Client: The target is a HIT domain-containing protein from Actinomycetes.

Target sequence: MSCVFCAIVAGEAPAIRIHEDDDYLGILDIRPFTRGHALVIPKKHTVDLTDTPPETVAAMAAIGQRIARAARGSGLHADGNNLVINDGKAAFQTVFHIHLHVVPRRNGDKLSFAKGMVLRRDPDREESGRLLRAALAQLDTAEQD

Starting minibinder sequence: GWMTRDELEALMARLPTVELIEAKVAELIAKEEDEKLLQVMNYLGDNEKDEDAKERFLEAIERNEAIYKAAQ

Predicted starting complex, target first:
Amino acid sequence: MSCVFCAIVAGEAPAIRIHEDDDYLGILDIRPFTRGHALVIPKKHTVDLTDTPPETVAAMAAIGQRIARAARGSGLHADGNNLVINDGKAAFQTVFHIHLHVVPRRNGDKLSFAKGMVLRRDPDREESGRLLRAALAQLDTAEQD
Amino acid sequence: GWMTRDELEALMARLPTVELIEAKVAELIAKEEDEKLLQVMNYLGDNEKDEDAKERFLEAIERNEAIYKAAQ
Repeated sequence: MSCVFCAIVAGEAPAIRIHEDDDYLGILDIRPFTRGHALVIPKKHTVDLTDTPPETVAAMAAIGQRIARAARGSGLHADGNNLVINDGKAAFQTVFHIHLHVVPRRNGDKLSFAKGMVLRRDPDREESGRLLRAALAQLDTAEQD
Repeated sequence: GWMTRDELEALMARLPTVELIEAKVAELIAKEEDEKLLQVMNYLGDNEKDEDAKERFLEAIERNEAIYKAAQ
């Protein structure tokens, strides 16, 4: 009924968008663990892996891979990424519209990552969005042939 | 390794004060229990509403990071 991700997809709630195509949306998490923590969200509402078609999961992973590659080539200076689907309440899913987390990581970031999990803030989410969009655009340009 | 949801909730129920949480955090850092540390931090991020308490947790992490680096 009231789904925050459906509202964002419909343009009824704000989000910093880094990717959009006909079927998928990439946005910044509003309570990020790290700068550039993003979500890949299918526009069609399914809840978890029990009701999501395999091809949707494959597309989410492909988009997540591109965001992860962008983060590693960006002004965010990621050295790696966690890609995670929290499948079900037992795995700490809290929004019941399937989404893939892409969480940028840096070498040696154990304690800063732990601090980020408590604070859940990016001091400049607009800049983080610009950096990822710029890096995604660079990947698109490099692959046009 | 990582805790079940029930184990995590039981652990956090035994840590009702900032001082006890700080001590647990220091213990987990010293023992390199990375998965448990992240579970505790995530729980605090999800459940702690007091911004002053969050600031004290962040300061505790910074103190333990500095002590750990100085011991290297």

Consultant: Every structure and binding effect discussed here is predicted by computation, not measured.

Client: What does F57I do in the binder?

Consultant: It is predicted to strengthen binding greatly, and this mutant becomes the template, the design that further changes build on. Neither Phe57 nor Ile57, in helix 4, holds a steady contact with the target, and binder Glu65 loses its salt bridge to target Lys115. The contacts don't explain the gain.

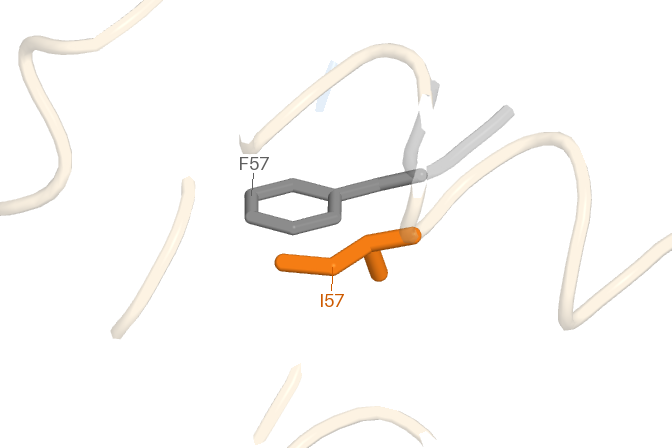
F57I, with no target residue near enough to draw; close-ups show the old side chain in gray, the new in orange and target residues in blue. Each close-up shows one of several predicted models, with close polar atoms joined by dashes; the text counts only contacts that most of the models share.

Client: What about D46Q?

Consultant: That is expected to hurt badly. Asp46, in binder helix 3, forms a salt bridge with Arg120 in a target loop. Glutamine is longer and uncharged, and the mutant cannot be placed reliably on the target, possibly because the charge pair is gone.

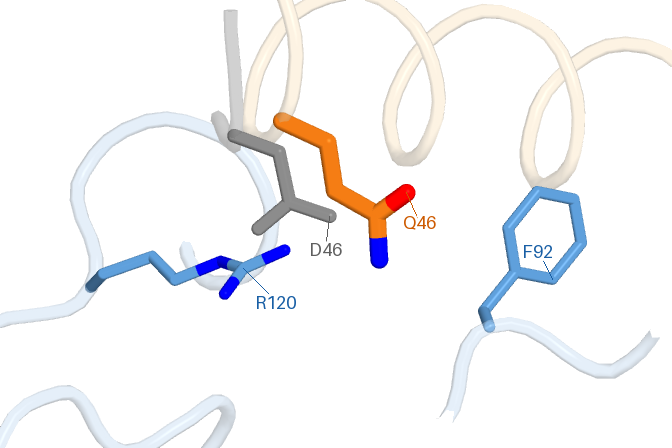
D46Q beside target Phe92 and Arg120.

Client: And D46P?

Consultant: Proline is also predicted to weaken binding sharply, with no dependable bound arrangement. It cannot pair with target Arg120 as aspartate does, and its ring may distort the helical backbone too.

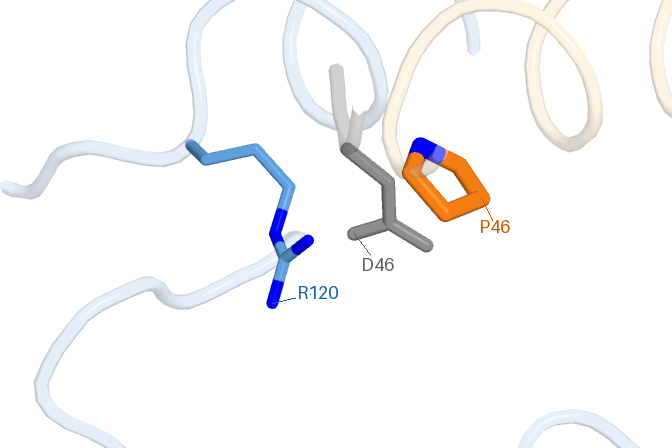
D46P with target Arg120.

Client: How does D46N compare with the template?

Consultant: It is expected to hurt, though less severely. Asparagine is close to aspartate in size and keeps a hydrogen bond to target Arg120, but the salt bridge is lost. That suggests the shape preserves part of the interaction and the negative charge adds more.

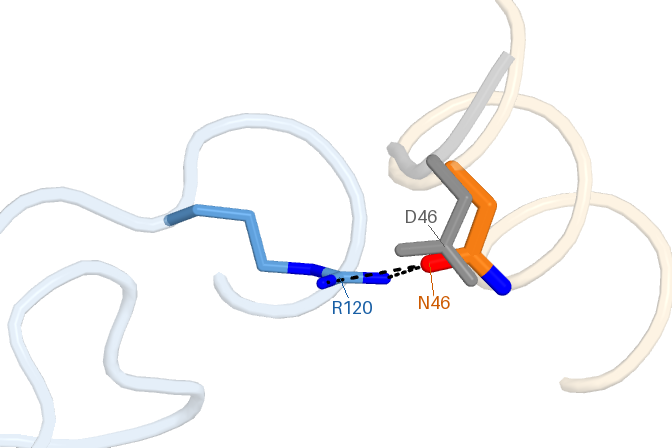
D46N with target Arg120.

Client: What happens with M41Y and E62Y together?

Consultant: The pair is predicted to weaken binding greatly. In the template, Met41 of helix 3 rests against target Ala114 and Val118, while Glu62 of helix 4 lies against target Lys115 and forms a salt bridge with it. The mutant has no trustworthy placement. Crowding at 41 or lost charge at 62 could be responsible, but their effects can't be separated.

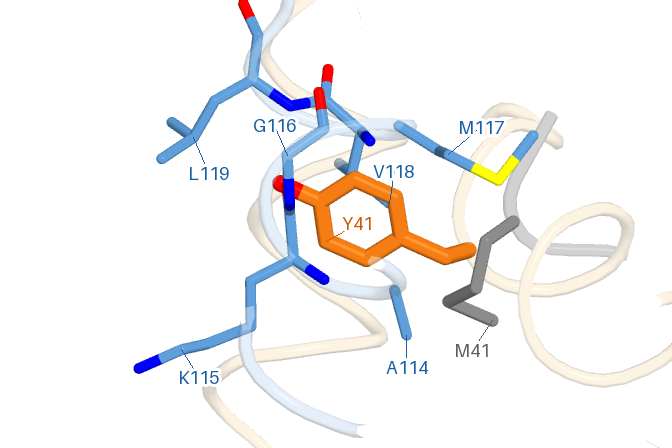
M41Y laid onto the template's pose, beside target residues Ala114 through Leu119.

Client: How does E65I fare?

Consultant: It is expected to hurt a great deal. Glu65, in binder helix 4, touches target Leu111. Isoleucine might seem a natural partner for leucine, yet the mutant's position on the target becomes uncertain, and the contacts offer no clear reason.

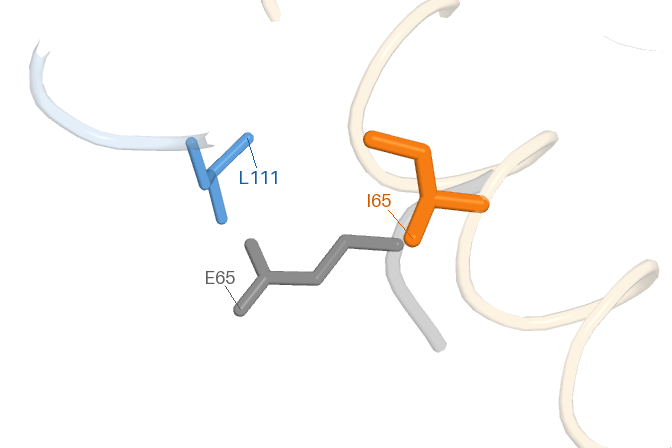
E65I near target Leu111.

Client: What about D46A?

Consultant: Alanine is predicted to weaken binding severely, leaving no reliable model of the complex. A methyl group offers target Arg120 neither charge nor a hydrogen bond, which probably accounts for the loss. The template keeps Asp46.

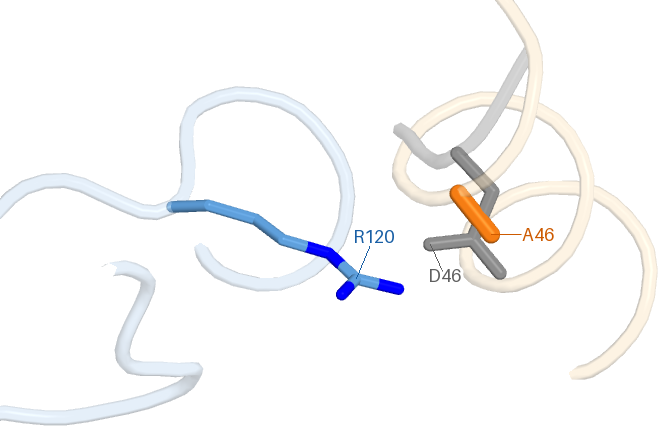
D46A with target Arg120.

Client: And L38M?

Consultant: Predicted binding is essentially unchanged, so the template stands. Leu38, in binder helix 3, sits against Phe113, Ala114 and Met117 on the target helix. Methionine keeps these and also reaches target Lys110, but that extra touch apparently adds little.

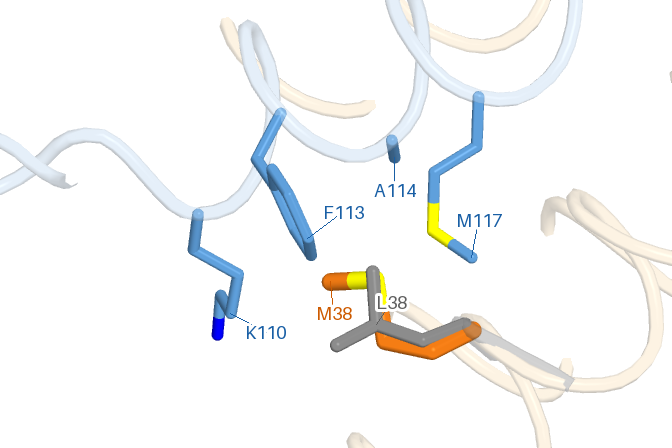
L38M among target Lys110, Phe113, Ala114 and Met117.

Client: What does D34F do?

Consultant: This change is expected to help, and it enters the template. Asp34, in binder helix 3, makes a salt bridge with target Lys110. Phenylalanine gives that up to lie against both Lys110 and Leu111, and binder Leu37 now meets target Ala114. Lysine has a long hydrocarbon stem, so covering it and the adjacent leucine may be worth more than pairing with its charge.

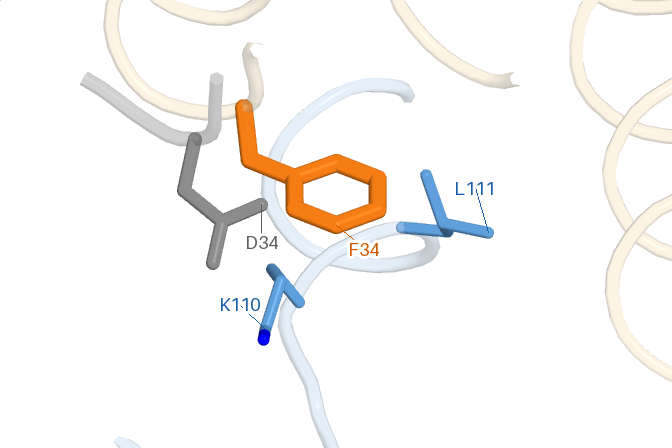
D34F beside target Lys110 and Leu111.

Client: How about I61K?

Consultant: It is predicted to weaken binding substantially. Ile61, in binder helix 4, nestles against target Leu111 and Lys115, whereas the mutant finds no convincing placement. Lysine would put a positive charge beside a nonpolar side chain and another lysine, probably a poor match for both.

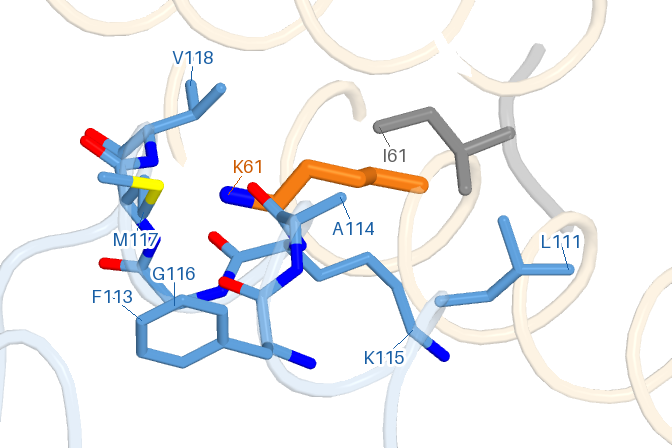
I61K laid onto the template's pose, with target residues including Leu111, Ala114 and Lys115.

Client: And L58Q?

Consultant: Glutamine there is expected to hurt considerably. Leu58, in binder helix 4, contacts target Lys115 and Val118. The mutant's bound arrangement is uncertain, plausibly because a polar amide is a poor substitute for leucine against the valine and the lysine stem.

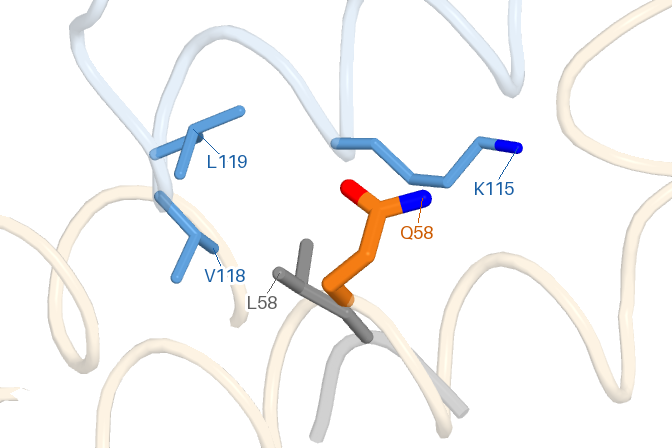
L58Q laid onto the template's pose, near target Lys115, Val118 and Leu119.

Client: What comes of F34E with L37Y?

Consultant: Together they are predicted to weaken binding greatly. Glu34 forms a salt bridge with target Lys110 but lacks phenylalanine's contact with Leu111. Tyr37, in helix 3, touches target Ala114 as leucine does. Elsewhere, binder Ile29, Met41 and Ile61 lose touch with target Leu111, Ala114 and Lys115, respectively, while binder Asp46 gains a salt bridge to target Arg31. The new charge pairs seem not to repay the lost packing, though neither change can be blamed alone.

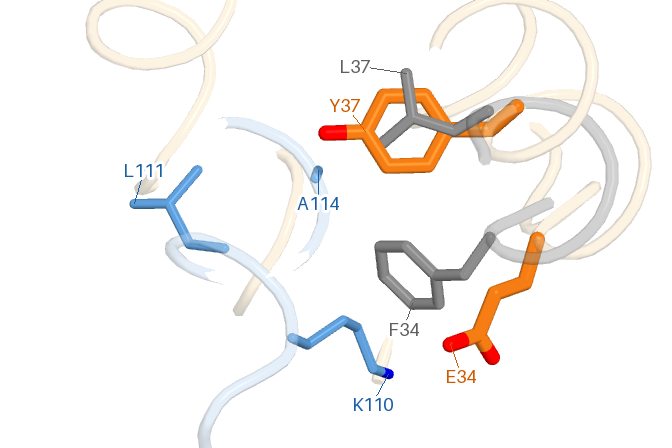
F34E and L37Y with target Lys110, Leu111 and Ala114.

Client: And L37S with E62L?

Consultant: This combination is expected to hurt badly, and how the mutant sits on the target is unresolved. Serine offers target Ala114 less nonpolar surface than Leu37 does, and leucine cannot reproduce Glu62's salt bridge to target Lys115. Either or both could matter.

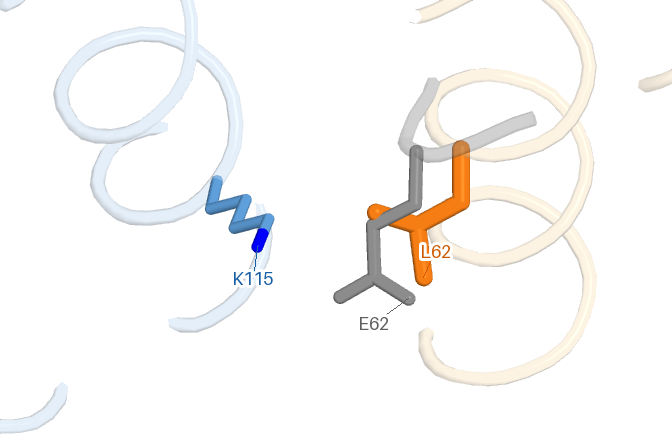
E62L beside target Lys115.

Client: What about L38Q?

Consultant: It is predicted to strengthen binding, and the mutant becomes the template. Gln38 retains leucine's contacts with target Phe113, Ala114 and Met117 and adds a hydrogen bond to the backbone of Lys110. Neither leucine nor methionine has a side chain that can donate such a bond, making it a likely source of the gain.

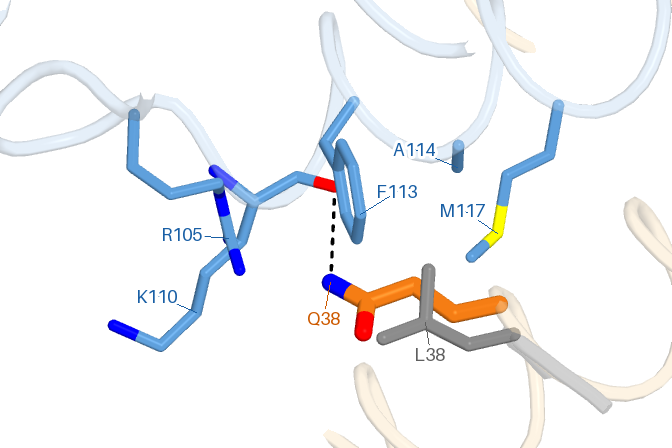
L38Q among target Arg105, Lys110, Phe113, Ala114 and Met117.

Client: How do Q38W and E62D fare together?

Consultant: They are expected to help, and both are carried forward. Trp38, whose ring has an NH donor, keeps the hydrogen bond to the target's Lys110 backbone and lies against that residue as well as Phe113, Ala114 and Met117. Asp62 forms a salt bridge with target Lys115, which Glu62 only grazes in the preceding template. Binder Ile61 also gains contact with target Ala114. The credit can't be divided between the changes.

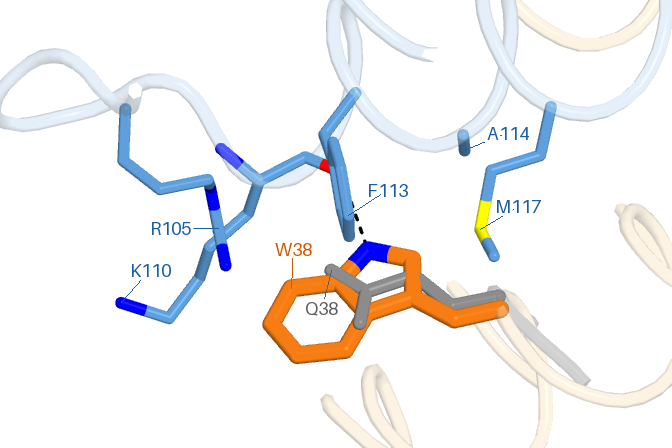
Q38W among target Arg105, Lys110, Phe113, Ala114 and Met117.

Client: What about M41I with I57L?

Consultant: These are predicted to weaken binding sharply. Binder Met41 lies against target Ala114 and Val118, while Ile57 just brushes Val118. Both replacements are hydrophobic, yet no reliable complex emerges. Shape may be the issue, since isoleucine branches near the backbone where methionine is slender and flexible, but the change at 57 could also contribute.

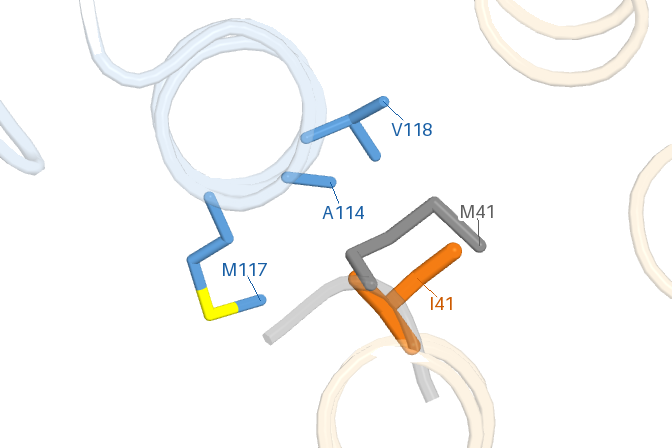
M41I near target Ala114, Met117 and Val118.

Client: And L58P?

Consultant: Proline is expected to hurt severely, and the mutant has no well-defined placement. It removes the leucine that meets target Lys115 and Val118 and, lacking a backbone NH, may disrupt binder helix 4.

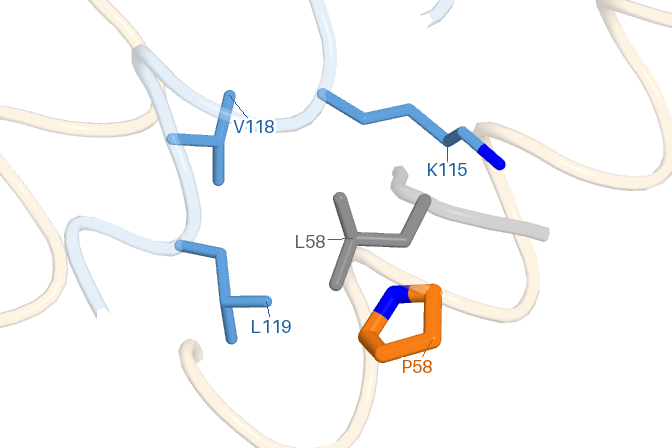
L58P laid onto the template's pose, near target Lys115, Val118 and Leu119.

Client: What does F34Q do?

Consultant: It is predicted to weaken binding by a wide margin. Gln34 still touches target Lys110 and adds a hydrogen bond to its backbone, but loses Leu111. Aspartate and glutamate here also miss that leucine, suggesting that covering it is phenylalanine's main advantage.

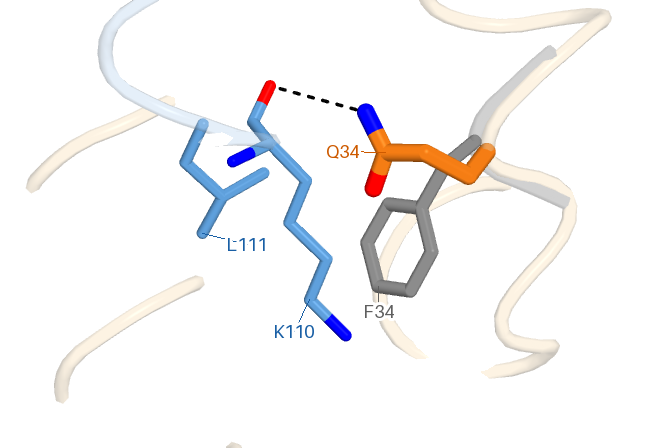
F34Q beside target Lys110 and Leu111.

Client: How about D46W?

Consultant: That is expected to hurt greatly. Trp46 rests on target Thr94, and the salt bridge to Arg120 disappears. Binder Asn42 also loses its hydrogen bonds to that arginine, so the bulky ring appears to upset the surrounding polar network.

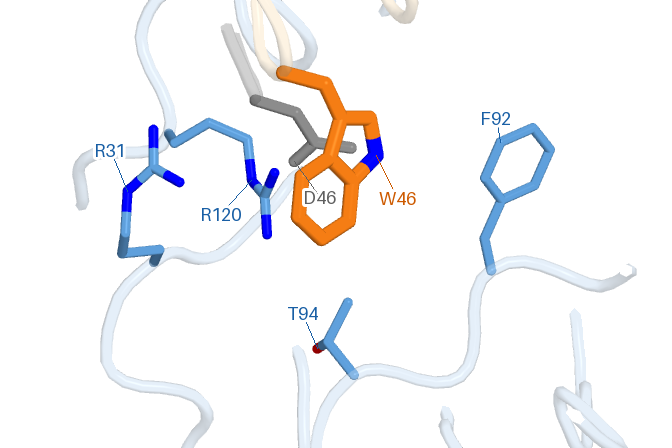
D46W with target Arg31, Phe92, Thr94 and Arg120.

Client: Which design comes out best overall?

Consultant: The one carrying D34F, L38W, F57I and E62D relative to the start. Together these changes are predicted to strengthen binding greatly, and the interface is modelled with confidence.

Its sequence: GWMTRDELEALMARLPTVELIEAKVAELIAKEEFEKLWQVMNYLGDNEKDEDAKERILEAIDRNEAIYKAAQ

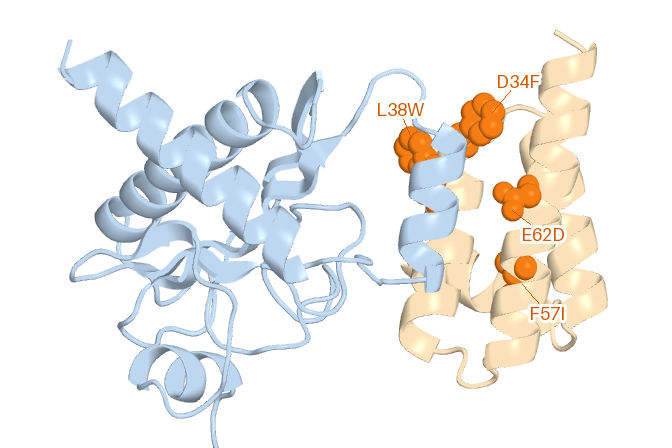
The whole final complex, with the target pale blue, the binder pale orange and side chains that differ from the start as orange spheres.

Client: So what does this target want from a binder?

Consultant: The predictions favor mostly nonpolar coverage of the target's helical stretch from Lys110 to Val118, supplied chiefly by binder helices 3 and 4. At binder position 34 they prefer phenylalanine, spanning target Lys110 and Leu111. At 38 they prefer a side chain that fits against target Phe113, Ala114 and Met117 while hydrogen bonding to the Lys110 backbone, as glutamine and tryptophan do. Binder Leu37, Met41, Leu58 and Ile61 extend the hydrophobic face, and isoleucine is strongly favored over phenylalanine at 57 despite little direct contact.

Around that face, the models favor acidic partners for the target's basic residues: Asp46 for Arg120, supported by binder Asn42, and, less certainly, Asp62 for Lys115. Binder Arg5 and Gly45 also hydrogen bond to target loops, at Lys89 and Arg31, though no mutant tests them.

The predictions argue against replacing Asp46, putting acidic or amide side chains at 34, or introducing glutamine or proline at 58, lysine at 61 or isoleucine at 65. Keeping Leu37 and Met41 looks prudent too, although that evidence comes only from paired changes.